Client: The target is a Type VI secretion protein from Alcaligenaceae, possibly just one domain of it.

Target sequence: MKQPVRISFVFLFAALAACTSAPSPQAADALQQVRDEYAASQFGAVARTVATSDALATAPTPMRVEALKLQAFSYCVIGYRQLCEDSFARILQLQPSFELAPNETGHPQWGPAFRSAKAAQVH

Starting nanobody: QVQLVESGGGLVQAGGSLRLSCAASGNIPRYYEIGWYRQTPGSQRELVATIFARGTNYAGNTNYVDSVKGRFTISGDNAKNTVYLQMSSLKPEDTAVYYCNLLFFGGKGFSAYDYWGQGTQVTVSS

Folding the sequences together gives this model.
């Protein structure tokens, strides 16, 4: 079976490449924009960019979790506590074992909001 | 439902001033961003200036595109549910249709809903 071996190898590579799901350039660009906006303390822009990005909404889970975390931080900083908790709740739906980093967990604005979202997890 | 009514557009000479108004009515959301975007033919709508609000309170954070900083000021009148864009030192490149937008933050992460006004033309002659 001389052609099936080469075709099977090509299909195997194509299938493996498709299964590895490299993030789209649009999703990578959107996440970088969110990071830049957050670093510039543009918390309203962070909230908007995450909330309206189709590319981020369909991105791989690690990227969605980072975007939602920066959104939650931004919502809490601008005083939108319930939306902050809601974004953390969404993270916990995607990744039930998610924890804030040690340098994040003690923050007075979003630390309590994250603990509330953890306590409200369905189980 | 939210309704947005813009007014105050028109023709003005370069260096002049205009004030746009956006009156919001209907079921005003608890958490939202309201303000102006602008569009020229063949381009996407560009954020011009917005303010974060709670119900009828317009004292939240503001956002401006860099090209209007120092020239445009967004503000709100809580009693009238109205936001204003004071535009000064107008340039020909500010010529566009200006749309009022209300972005309702609907909840868990990636969900938001836009409401748009009909737009008002601003034309700046050289």
């Amino acid at each position: 079976m001389k052609q099936p071996v080469r075709i099977s190898f090509v299909f195997l590579f194509a299938a493996l490449a498709a299964c590895t799901s490299a993030p789209s350039p649009q999703a990578a660009d959107a996440l970088q924009q969110v990071r830049d906006e957050y670093a510039a303390s543009q918390f309203g822009a962070v909230a908007r960019t995450v909330a309206t990005s189709d590319a981020l909404a369909t991105a791989p889970t690690p990227m969605r979790v980072e975007a939602l975390k920066l959104q939650a931080f931004s919502y809490c900083v601008i005083g939108y506590r319930q939306l902050c908790e809601d974004s953390f709740a969404r993270i916990l739906q995607l990744q039930p074992s998610f924890e804030l980093a040690p340098n994040e967990t003690g923050h007075p604005q979003w630390g309590p909001a994250f603990r509330s979202a953890k306590a409200a997890q369905v189980h | 439902q939210v309704q947005l009514v813009e007014s105050g557009g028109g023709l003005v000479q370069a260096g002049g001033s205009l004030r746009l108004s956006c009156a919001a009515s209907g079921n005003i959301p608890r958490y939202y961003e309201i303000g102006w975007y602008r569009q020229t033919p063949g381009s996407q709508r560009e954020l011009v200036a917005t303010i974060f609000a709670r119900g009828t309170n317009y004292a939240g954070n503001t956002n401006y595109v860099d090209s209007v900083k120092g020239r445009f000021t967004i503000s709100g009148d809580n009693a009238k549910n109205t936001v204003y864009l004071q535009m000064s030192s107008l340039k020909p490149e500010d010529t566009a249709v200006y749309y009022c937008n209300l972005l309702f933050f609907g909840g868990k992460g990636f969900s938001a809903y836009d409401y748009w006004g009909q737009g008002t033309q601003v034309t700046v002659s050289s």

Consultant: All structures and effects on binding discussed here come from a prediction model, not from laboratory measurement.

Client: Numbering each chain sequentially, what does Gly109Tyr do in the nanobody's CDR3?

Consultant: The backbone of Gly109 hydrogen-bonds to the target's Gln71. Predicted affinity is much lower with tyrosine, and no reliable pose emerges. A bulky ring probably cannot fit where glycine lets the loop approach the helix.

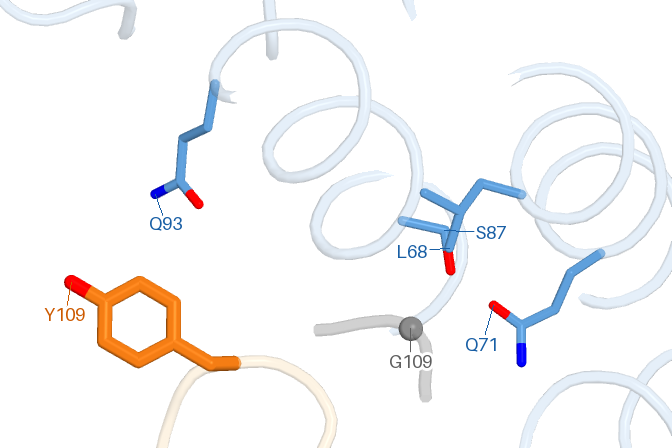
Gly109Tyr overlaid on the parent pose near Leu68, Gln71, Ser87 and Gln93, with the old side chain gray, the new one orange and target residues blue. Each close-up shows one of several predicted models, with close polar atoms joined by dashes; the text follows the consensus of the predictions, so the two can differ.

Client: What about Leu103Arg, also in CDR3?

Consultant: Leu103 rests against the target's Arg48 and Thr52. The variant is predicted to bind far more weakly, and its placement is uncertain. A positive charge beside Arg48 may be repelled.

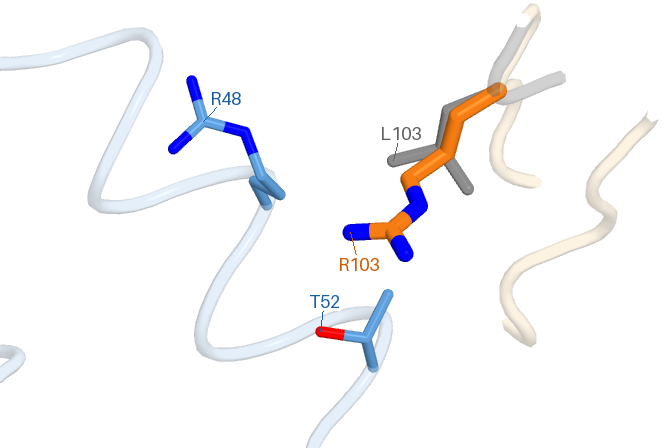
Leu103Arg overlaid on the parent pose, with target Arg48 and Thr52.

Client: And the opposite charge, Leu103Glu?

Consultant: This replaces the same contacts with Arg48 and Thr52, and comes out far behind in the prediction, without a dependable pose. Since both charges fare poorly, lost nonpolar packing is a likelier explanation than repulsion alone.

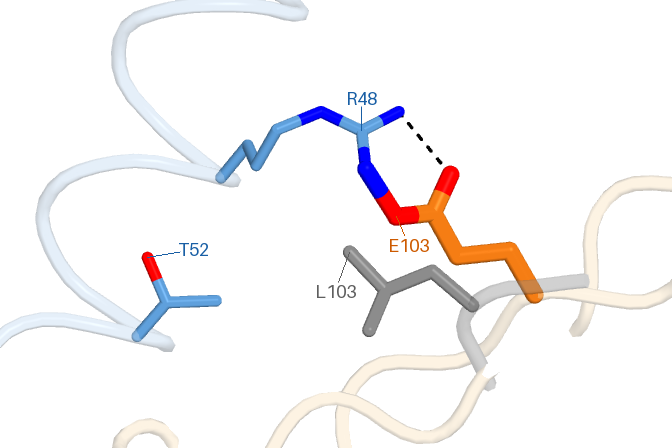
Leu103Glu with target Arg48 and Thr52.

Client: How does Tyr32Lys fare in CDR1?

Consultant: Tyr32 hydrogen-bonds through its backbone to the target's Tyr80. Lysine is predicted to be severely damaging, leaving the binding mode unresolved. A backbone bond does not explain that, though the ring may help shape the loop.

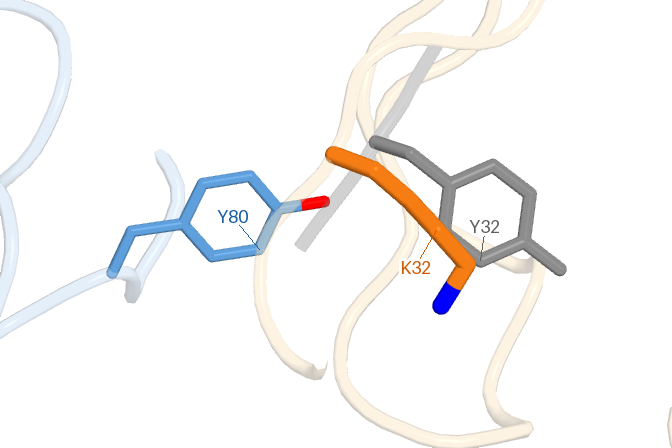
Tyr32Lys with target Tyr80.

Client: And Tyr32Arg?

Consultant: The same backbone bond to Tyr80 is involved. Predicted affinity is far lower, again with no trustworthy pose. Long, positively charged side chains seem to be poor stand-ins for this aromatic ring.

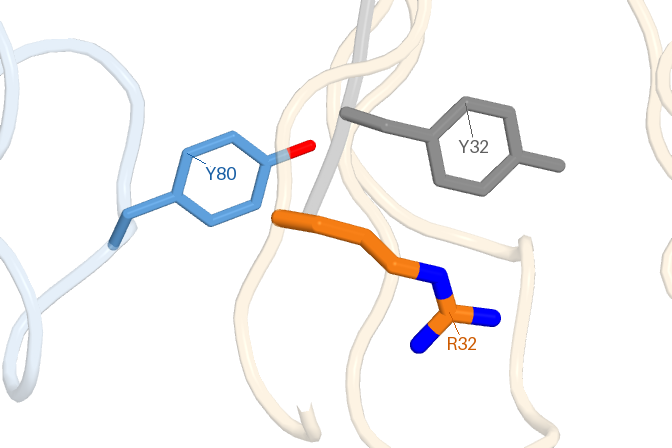
Tyr32Arg with target Tyr80.

Client: What happens with Gly109Asp and Ala112Glu together?

Consultant: In CDR3, Gly109 bonds to the target's Gln71 and Ala112 lies against its Ala51. The pair is predicted to bind much more weakly, and the model cannot place it reliably. Added bulk or charge at close quarters could be responsible, but neither substitution can be singled out.

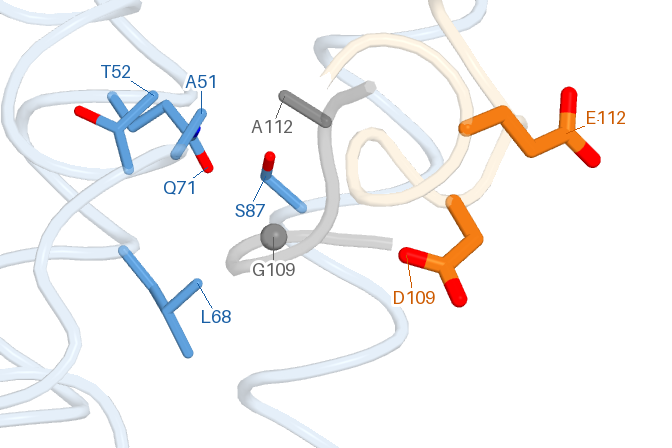
Gly109Asp and Ala112Glu overlaid on the parent pose, with target Ala51, Thr52, Leu68, Gln71 and Ser87.

Client: And Arg54Gln with Gly109Phe?

Consultant: Arg54, in CDR2, hydrogen-bonds to the backbone of the target's Gly79, while Gly109 bonds to Gln71. This variant falls far behind in the prediction and has no settled pose. Crowding at 109 would fit the tyrosine result, although the effect of Arg54Gln cannot be separated.

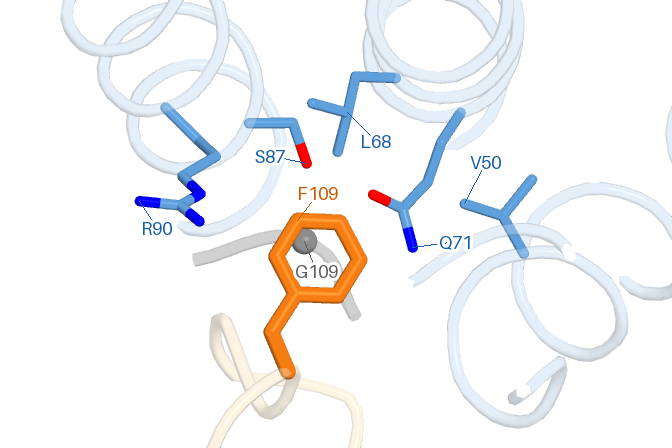
Gly109Phe overlaid on the parent pose, with target Val50, Leu68, Gln71, Ser87 and Arg90.

Client: What does Ile34Thr do in CDR1?

Consultant: Ile34 has no consistent contact with the target. Predicted affinity is higher with threonine, so this becomes the parent sequence. Thr34 makes no steady contact either, but in CDR2, Thr56 gains a backbone-to-backbone hydrogen bond with the target's Ile78, while Arg54 loses its bond to Gly79. The benefit is presumably indirect, perhaps through how the loops settle.

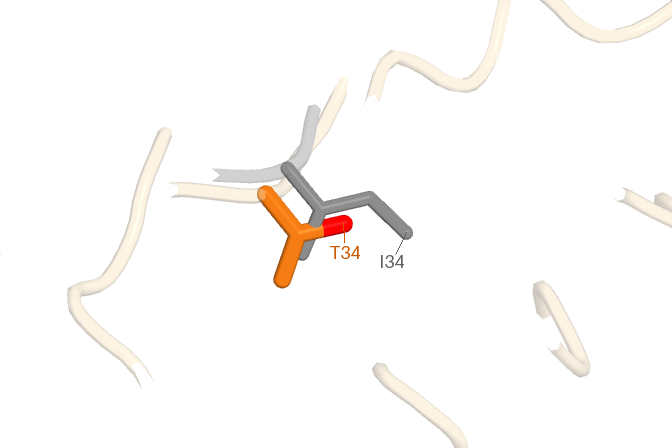
Ile34Thr, with no target residue close enough to be drawn.

Client: On that parent sequence, what about Leu103Phe?

Consultant: Here Leu103 touches the target's Arg48. Phenylalanine is predicted to bind more tightly and is carried forward. The ring covers Ala47, Arg48 and Ala51, and the pose shifts. The nanobody's Glu33 trades its salt bridge with Arg48 for contact with Gly44, Asn101 hydrogen-bonds to Arg48, and Phe52 reaches Phe43. Its Tyr31 leaves Gln82, and Phe105 leaves Tyr75. A broad nonpolar face likely suits the small alanines and the arginine's hydrocarbon stretch, consistent with the results for charged residues.

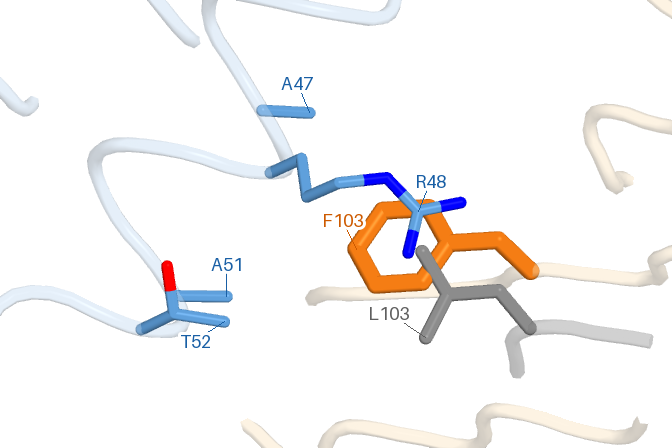
Leu103Phe with target Ala47, Arg48, Ala51 and Thr52.

Client: How about Phe105Ile with Lys108Ser in CDR3?

Consultant: Phe105 contacts the target's Val50, Ala51 and Gln71, and its backbone bonds to Tyr75. Lys108 forms a salt bridge with the target's Asp86. The variant comes out far ahead in the prediction and becomes the parent sequence. Ile105 sits against Tyr75, while Ser108 only grazes Leu68 and Arg90. In a shifted pose, the backbones of Gly107 and Gly109 bond to Arg90 and Gln71 respectively, and the nanobody's Asn57 meets Ile78. Its Phe104 and Phe110 lose contact with Leu83 and Arg90. Smaller side chains may let the loop seat better, but this variant alone cannot divide the credit.

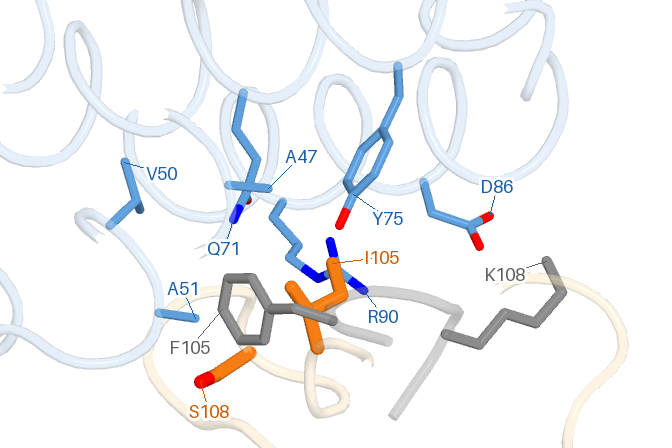
Phe105Ile and Lys108Ser with target Ala47, Val50, Ala51, Gln71, Tyr75, Asp86 and Arg90.

Client: What if Ile105Phe restores the ring while Ser108 stays?

Consultant: Ile105 leans on the target's Tyr75. The reversal is predicted to be strongly damaging. Phe105 touches Ala47, Tyr75, Tyr80 and Leu83, Ser108 bonds to the backbone of Asp86, and Phe103 reaches Thr52. However, the nanobody loses the contacts of Glu33 with Gly44 and Phe52 with Phe43, along with Tyr37's hydrogen bond to Arg48. The ring may gain local packing at the expense of the wider fit. Isoleucine therefore matters in the prediction, at least alongside Ser108.

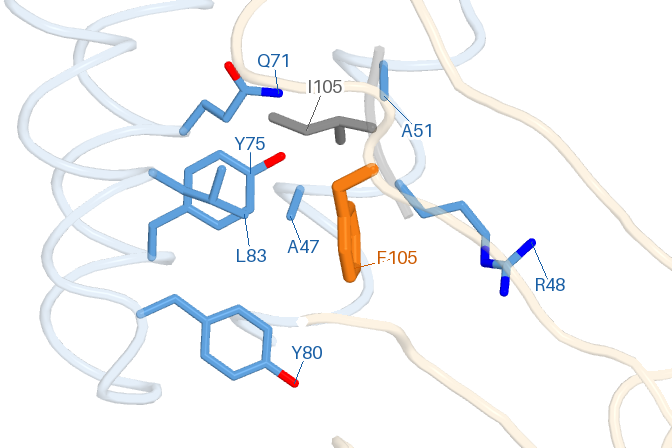
Ile105Phe with target Ala47, Arg48, Ala51, Gln71, Tyr75, Tyr80 and Leu83.

Client: What does Ala112Trp do?

Consultant: Ala112 now only brushes the target's Ala51 and Thr52. With tryptophan, predicted affinity is much lower. Trp112 presses against both, and Phe103 gains Thr52 but loses Ala47. Gly109 also loses its bond to Gln71, and Phe110 its contact with Leu56. The large ring probably pushes CDR3 out of position.

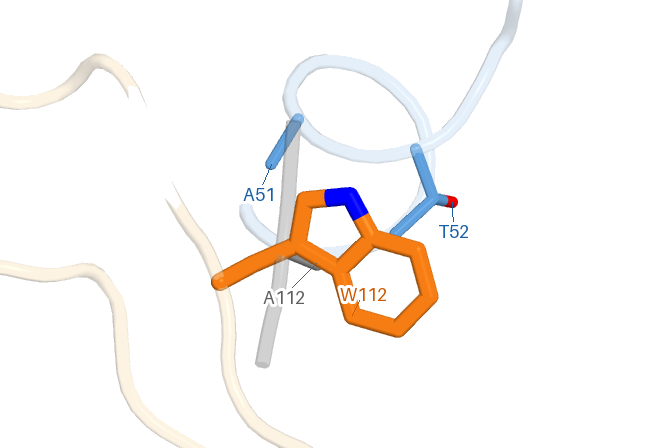
Ala112Trp with target Ala51 and Thr52.

Client: And Ala53Tyr in CDR2?

Consultant: The backbone of Ala53 hydrogen-bonds to the target's Tyr80. The variant is predicted to bind far more weakly, with no convincing pose. There may be too little room for a ring.

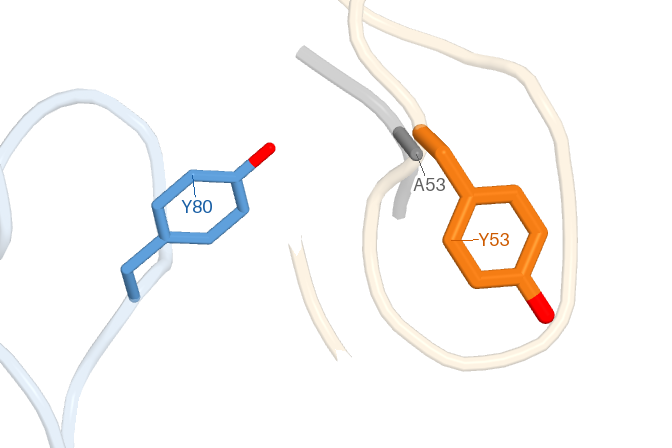
Ala53Tyr with target Tyr80.

Client: How does Ala53Ile compare with the parent sequence?

Consultant: It alters the same residue bonded to Tyr80, and lands far behind in the prediction, its pose unresolved. Branching near the backbone could crowd the site or distort the turn, so both variants suggest a need for something small.

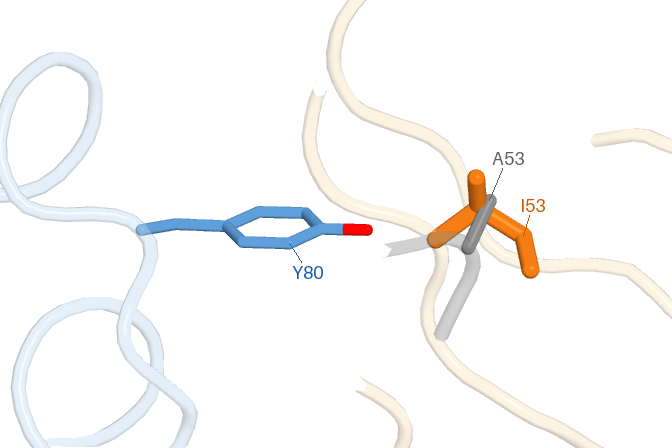
Ala53Ile overlaid on the parent pose, with target Tyr80.

Client: What about Phe103Pro?

Consultant: Phe103 lies over the target's Ala47 and Arg48. Proline is predicted to be highly damaging, and no reliable complex forms in the model. It removes the broad packing surface and probably distorts the backbone too.

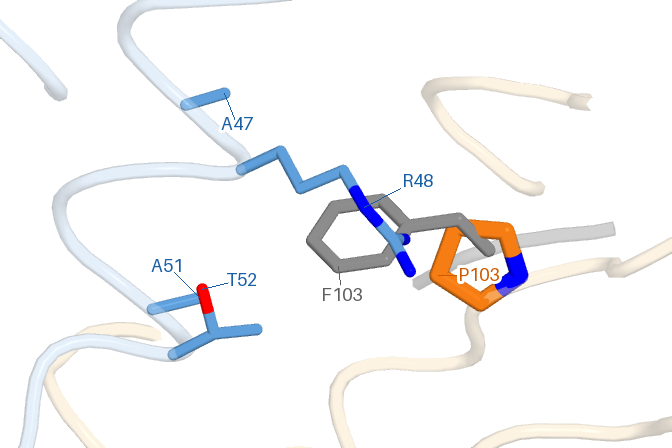
Phe103Pro with target Ala47, Arg48, Ala51 and Thr52.

Client: Which design is best overall?

Consultant: The one carrying Ile34Thr, Leu103Phe, Phe105Ile and Lys108Ser. Its predicted affinity is far higher than the starting nanobody's, and its interface is modelled with confidence.

Final sequence: QVQLVESGGGLVQAGGSLRLSCAASGNIPRYYETGWYRQTPGSQRELVATIFARGTNYAGNTNYVDSVKGRFTISGDNAKNTVYLQMSSLKPEDTAVYYCNLFFIGGSGFSAYDYWGQGTQVTVSS

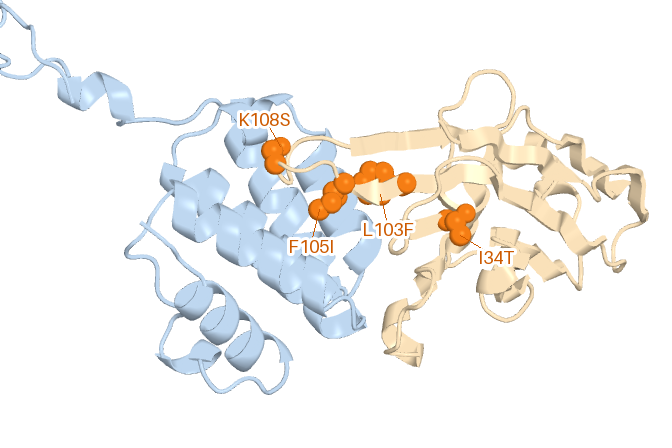
The final complex, with the target pale blue, the nanobody pale orange and side chains that differ from the start as orange spheres.

Client: What does this target want from a binder?

Consultant: The predictions favor nonpolar CDR3 side chains fitted to its helices: phenylalanine at 103 over Ala47 and Arg48, and isoleucine at 105 against Tyr75. Phe110, never varied, contacts Val50, Leu56, Ala57, Arg64, Ala67 and Leu68. The target's Arg48 takes polar partners, namely the nanobody's Tyr37, Asn101 and Asp114. Around the target's Ile78 and Tyr80, the nanobody's Tyr31 and Phe52 supply aromatic packing, while Tyr32, Ala53 and Thr56 supply backbone hydrogen bonds.

They also favor keeping binder positions 53, 109 and 112 small, with threonine at 34 and, as part of a pair with Ile105, serine at 108. They disfavor charge or proline at 103, positive charge at 32, and extra bulk that adds local contacts while disturbing the rest of the interface.